Our starting design was an antibody Fv against a phage protein. Nothing here was made or tested at the bench: structures and binding effects alike were predicted.

The target: MGTAKYDHPGFVADTGVQGRFVIGVWCPHGFPAHIHIGRFRPGAPAEPNLRLRIPDGVFQSISDDMEKLCRRALGQAIEENLLIDVDGAYQETRFRIDAVPWAGPLQPLIPA

The starting design: VH: QVQLVQSGAEVKKPGASVKLSCKASGYNFTDHVLHWVRQAPGQSLEWLGWIYFENGETQYSQKFQDRVTITRDTSARTSYMELSSLRSGDTAVYFCARESDNPVIFYLGYWGKGTLVTVSS VL: DIQMTQSPDSLAVSLGERATINCKSSQSLLWEMFNKNLLAWYQQKPGQPPKVLIYWASNRLSGVPDRFSASGSGTDFTLTISSLQAADVAVYYCHQSLTGTWTFGQGTKVEIK

Backbone model:
């Protein structure tokens, strides 16, 4: 249904020294528009303090599934050192389709 | 099978402290937050706080933060809740409860049977 | 802290009839990351710990009878028992988990009329 647009798999990534993050894809029009990254917090929901905006048309030019899309977003965030600030005010930057997907462990948090 | 085994009933005088225990089994103890919740006879549930066992991080209810301390002993797979400066209004059943298996769902899925603490002179 | 207010405090309903319990929060319970309202419903019978029935405002846990349903968003939430049975006599609590501090409503006692 319409509200199911946000029921894409969420993931947790354990990046080691930078900590654990929750990563989700925001799909307001039936396709990805932002990738949200928040710091995992025990006992409290993560907030999407880091948002990687997918420019118009970019999603149609990539063949990634949702997991790999989240891996690219995390790879970009690590390359650009964005994770250090993921507890502060909301930040938005443009998603880079050429970002190298992060290869580390990624655990789905929403059952299929 | 997740099990939370709580210590036995306590009777205390006003001004004393009480330290209750909750031993966990059937899951990876360090992967989950454990909560403490109390209920006075015939009254509503009151959340006291939680502890994240991996690193010992805690969060407390504002009402109780001056008097409650939640700790853990990782090797014993046990959480402790200590409430100081007891008063008659602290008479209640004290539960420990573990969060849901999926940490993004946020409910208390597994409960101990509770420990009655009676505060009387 | 987010305040949670239930209505009514007690409710008497004939067997087979609909029971409706309302819960209101002092601020929105919407979790933007997954577009879910972080509200749960619990049932508690005498001498027992609470049992969760509903999570994310509307999702029924496995093993919870179909007569239980829930809805709502933002600040206004409802638990419905479509056809009350004797086993449903209990106190029902709503519960928010959006902040790092968790809060229960004061409870609604459901009895058979």

I'll number sequentially along each chain and call antibody residues heavy or light; all others belong to the target.

The antibody sat around a target loop. Heavy V33, W50 and Y52 surrounded P42, while heavy F106, light W31 and light L38 met P45. Nearby, light M33 and F34 in CDR-L1 lay against the target's strands, and light K36 formed a salt bridge with D7.

## Step 1: CDR-H3 and CDR-L1

Heavy F106→L, light E32→D and light M33→N were predicted to destabilize the complex. The leucine still met the loop, but the asparagine kept only H36 and P48 from methionine's broad patch, and light K36 lost its salt bridge. A short, polar side chain probably covered this largely nonpolar surface less well.

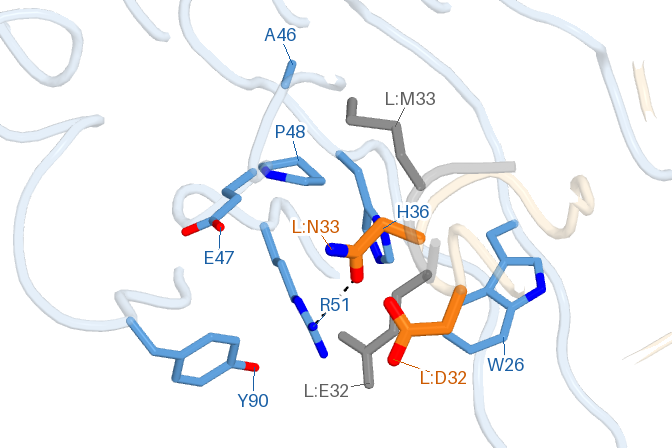
Light M33→N and E32→D near H36 and P48, with old side chains gray, new ones orange and target residues blue. In every panel, a dashed line is a polar contact in that particular model; the description keeps to bonds found in a majority of the models.

## Step 2: Around P45

The calculation strongly disfavored heavy F106→P with light L98→K. No reliable pose emerged, so we have only the old contacts to go on. Proline may have bent CDR-H3 while removing the ring that covered A44 and P45.

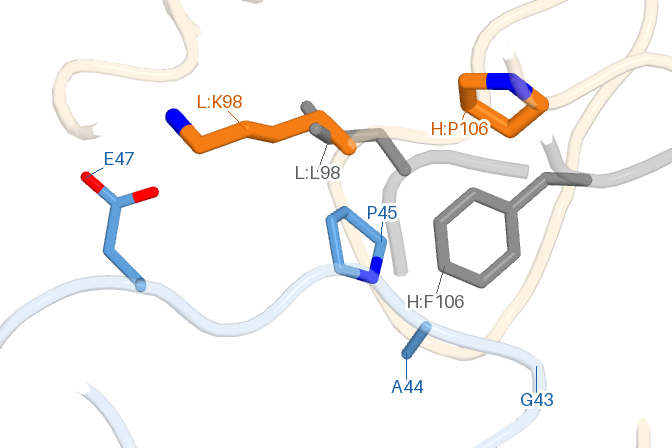
Heavy F106→P and light L98→K beside A44 and P45.

## Step 3: Beside L109

With heavy N102→Y and light L98→N, predicted affinity was essentially unchanged, and the incumbent stayed. Tyrosine traded a hydrogen bond to the L109 backbone for packing against L109, I110 and P111, perhaps an even exchange. Light position 98 only grazed P45 either way.

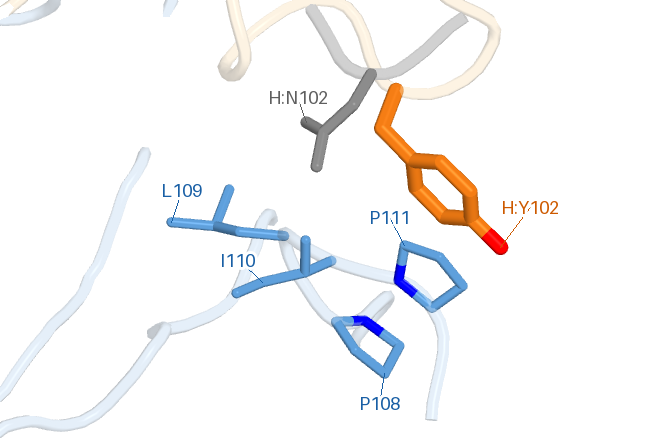
Heavy N102→Y beside L109, I110 and P111.

## Step 4: Rings and a charge

Heavy Y52→H, E54→R and F106→Y, together with light L38→F, were far inferior by the score. The variant could not be placed confidently. Altered rings and extra bulk might have disturbed the fit around P42 and P45.

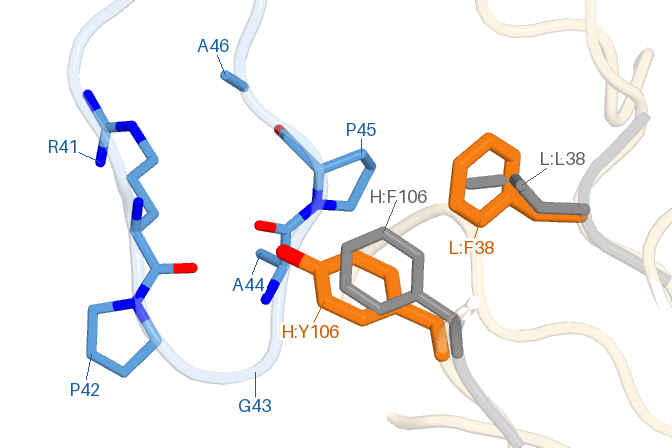
Heavy F106→Y and light L38→F near A44 and P45, with the variant laid onto the incumbent's pose.

## Step 5: CDR-L1 and the framework

Light E32→D and Y55→W were expected to enhance affinity, and both were carried forward. Neither old residue had touched the target steadily. Now the aspartate made a backbone hydrogen bond to H36 and rested against P48, while the larger framework ring reached I110. The same aspartate had found no steady contact in step 1, so its surroundings apparently mattered.

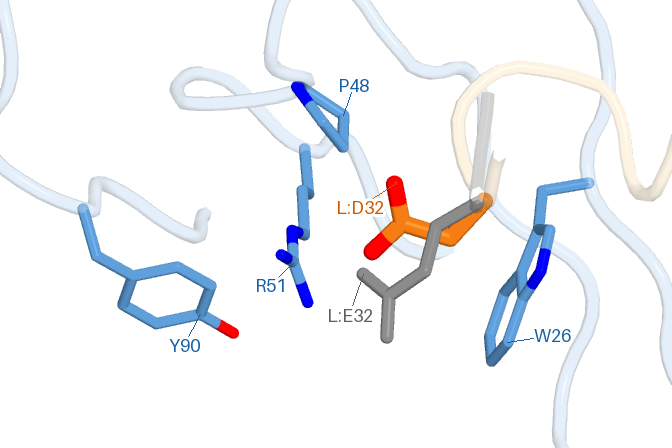
Light E32→D near W26, P48 and R51.

## Step 6: Changing sizes

Predicted affinity increased with heavy Y52→W, light F34→L and light N35→G, which gave us a new incumbent. Tryptophan kept an aromatic face against P42, a natural partner for proline, and heavy W50 exchanged its P42 contact for a hydrogen bond to the G43 backbone. The leucine touched less of the target than phenylalanine had, and light position 35 still only brushed W26. The contacts did not clearly explain the gain.

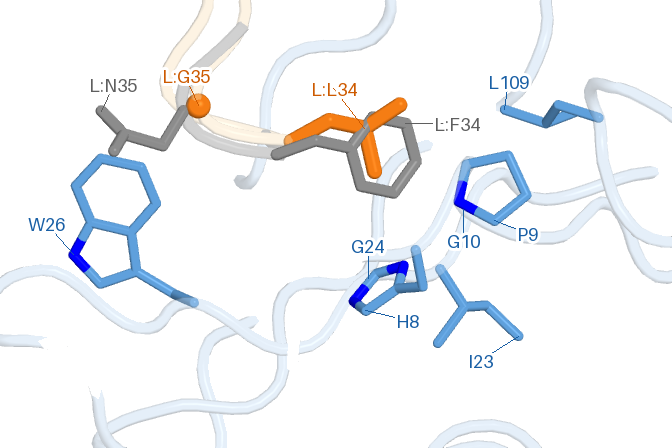
Light F34→L and N35→G near G10, G24 and W26.

## Step 7: Light-chain tryptophans

Heavy I105→L with light W31→G, G35→D and W102→Y was predicted to destabilize the complex severely, leaving no dependable pose. Light W31 had covered P45 and A46 and hydrogen-bonded to the A46 backbone, as light W102 had to that of G43. Losing these indoles plausibly loosened the hold on the loop.

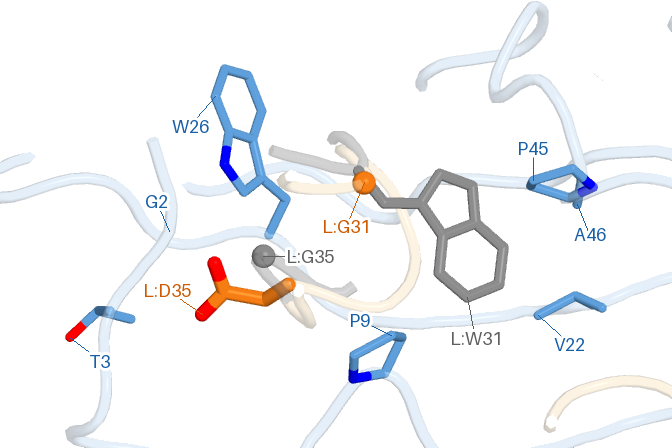
Light W31→G and G35→D with W26, P45 and A46.

## Step 8: A proline in CDR-L1

Next came heavy W52→N and V104→T with light D32→P and M33→L, and predicted affinity decreased sharply. The pose was uncertain. Both heavy edits put polar groups where nonpolar ones had met P42, F40 and L109. Proline also removed the charge that light D32 had by then paired with R51. Any of these could have contributed.

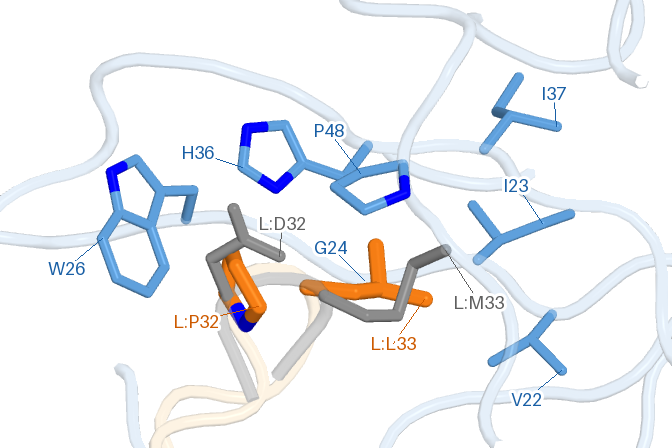
Light M33→L and D32→P near V22, H36 and P48, with the variant overlaid on the incumbent's pose.

## Step 9: An acid and branched side chains

Heavy D31→H, heavy V104→I and light L38→V were heavily disfavored by the calculation. Isoleucine added a contact with V22, and valine still met P45. But the incumbent's salt bridge from heavy D31 to R20 vanished, as did the hydrogen bond from heavy W50 to G43. Extra packing seemingly could not repay those polar losses.

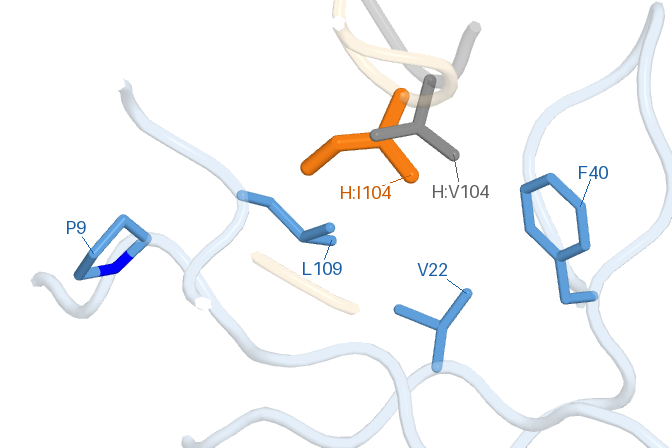
Heavy V104→I among V22, F40 and L109.

## Step 10: CDR-H3 and CDR-L1 again

Heavy N102→L and P103→I, plus light L34→H and L38→Y, were expected to reduce affinity greatly. No trustworthy pose resulted. Heavy N102 had hydrogen-bonded to the L109 backbone, and heavy P103 may have braced CDR-H3 against F40. The new light-chain rings might also have fitted poorly against G10, G24 and P45.

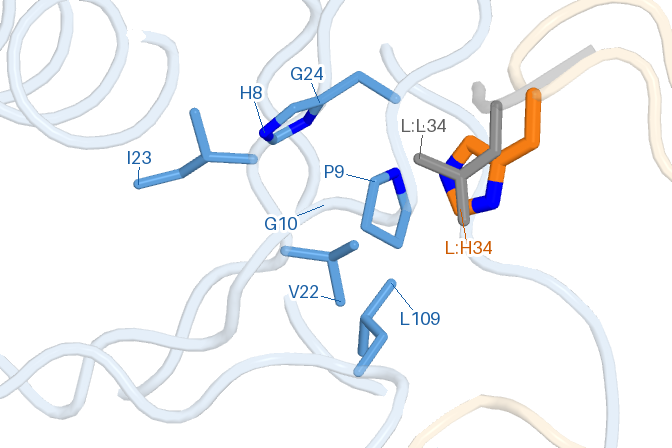
Light L34→H near G10, V22 and G24.

## Step 11: Around P42

The combination of heavy V33→A, W52→D and E99→R with light M33→F was markedly inferior by the score. Its placement was unresolved. The heavy edits stripped nonpolar surface from around P42 and altered the charges there, and a rigid phenyl ring perhaps could not follow methionine's path between V22 and P48.

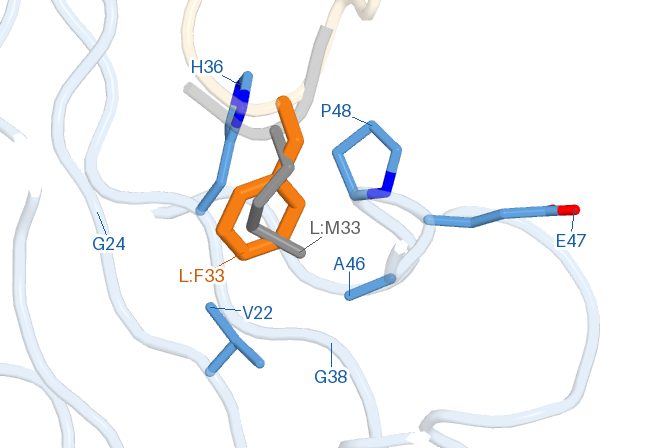
Light M33→F among V22, H36 and P48.

## Step 12: Shifting polarity

With heavy D31→I, light L34→K and light W102→N, predicted affinity decreased steeply, and no convincing pose remained. The edits removed the acid facing R20 and the indole bonded to G43. They also put a charge where leucine had lain against G10 and G24, probably a costly place to bury one.

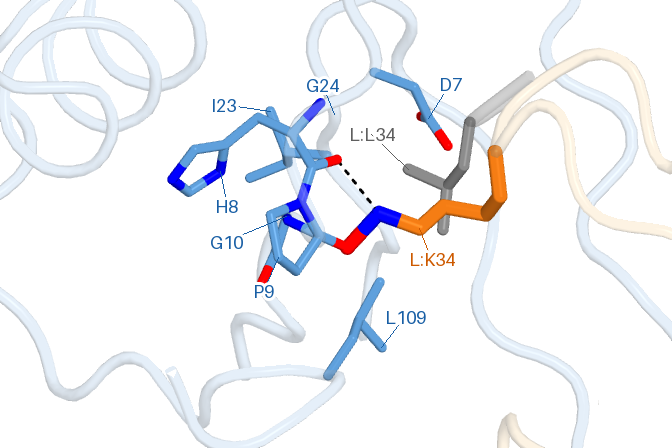
Light L34→K near D7, G10 and G24.

## Step 13: An arginine in CDR-H3

Heavy H32→Y, S100→G and F106→R, with light G35→A, were predicted to stabilize the complex greatly, and this variant became the incumbent. Arginine kept the packing against A44 and P45 and added hydrogen bonds to the G43 and A44 backbone. Its long stem and hydrogen-donating tip suit a loop with exposed carbonyls.

The alanine settled against W26 and light K36 bonded to the H8 backbone, while the other edited residues made little or no contact. Heavy N102 lost its hydrogen bond, and light W31 and L38 let go of P45. Arginine is a tempting explanation, but it was never tried alone.

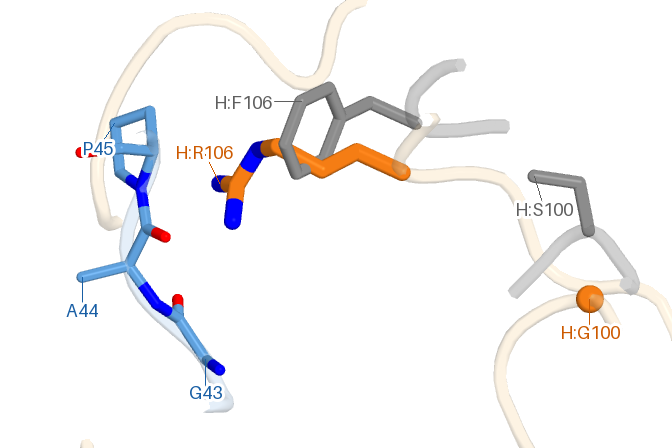
Heavy F106→R and S100→G with G43, A44 and P45.

## Step 14: Beta-branched replacements

The calculation strongly disfavored heavy W50→T with light M33→I and gave no reliable pose. Threonine probably could not reach G43 as tryptophan had, and isoleucine may have been too short and branched for methionine's patch, which spanned V22, H36 to G38, and A46 to P48.

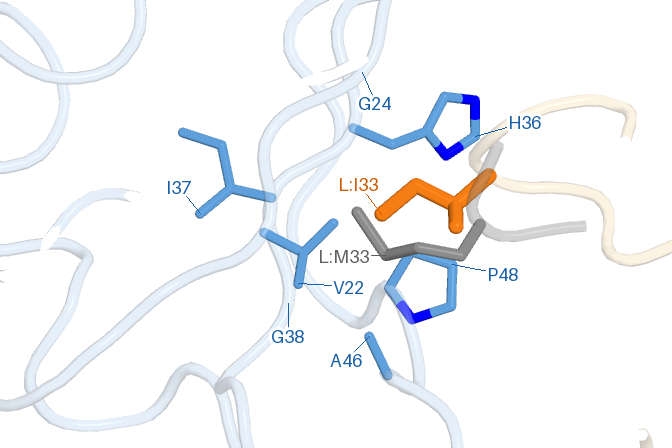
Light M33→I among V22, H36, G38 and P48.

## What the predictions favored

The best design came from step 13 and was far superior to the start by the score, with a confidently predicted interface. It carried heavy H32→Y, Y52→W, S100→G and F106→R, and light E32→D, F34→L, N35→A and Y55→W.

Its sequence: VH: QVQLVQSGAEVKKPGASVKLSCKASGYNFTDYVLHWVRQAPGQSLEWLGWIWFENGETQYSQKFQDRVTITRDTSARTSYMELSSLRSGDTAVYFCAREGDNPVIRYLGYWGKGTLVTVSS VL: DIQMTQSPDSLAVSLGERATINCKSSQSLLWDMLAKNLLAWYQQKPGQPPKVLIWWASNRLSGVPDRFSASGSGTDFTLTISSLQAADVAVYYCHQSLTGTWTFGQGTKVEIK

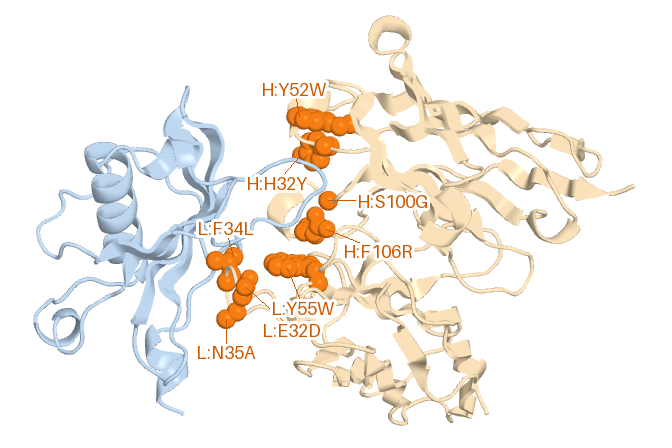
The final complex, with the target pale blue, the binder pale orange and side chains that differ from the start as orange spheres.

So what did this target want? At its loop, the predictions favored tryptophans at heavy 50, heavy 52 and light 31, and a side chain at heavy 106 that both packed and donated hydrogen bonds. Across the strands, they favored flexible methionine at light 33, flanked by aspartate and leucine, with a small residue at light 35. Heavy P103 and V104 and light W55 and W56 supplied nonpolar cover for F40, L109 and I110. Charges paired heavy D31 with R20, heavy E57 with R41, and light K36 with D7.

The predictions disfavored variants that replaced light M33, removed the loop-facing tryptophans or the acid at heavy 31, or put histidine or lysine at light 34. Those edits always came with others, so take each as a caution whose individual cost remained unknown.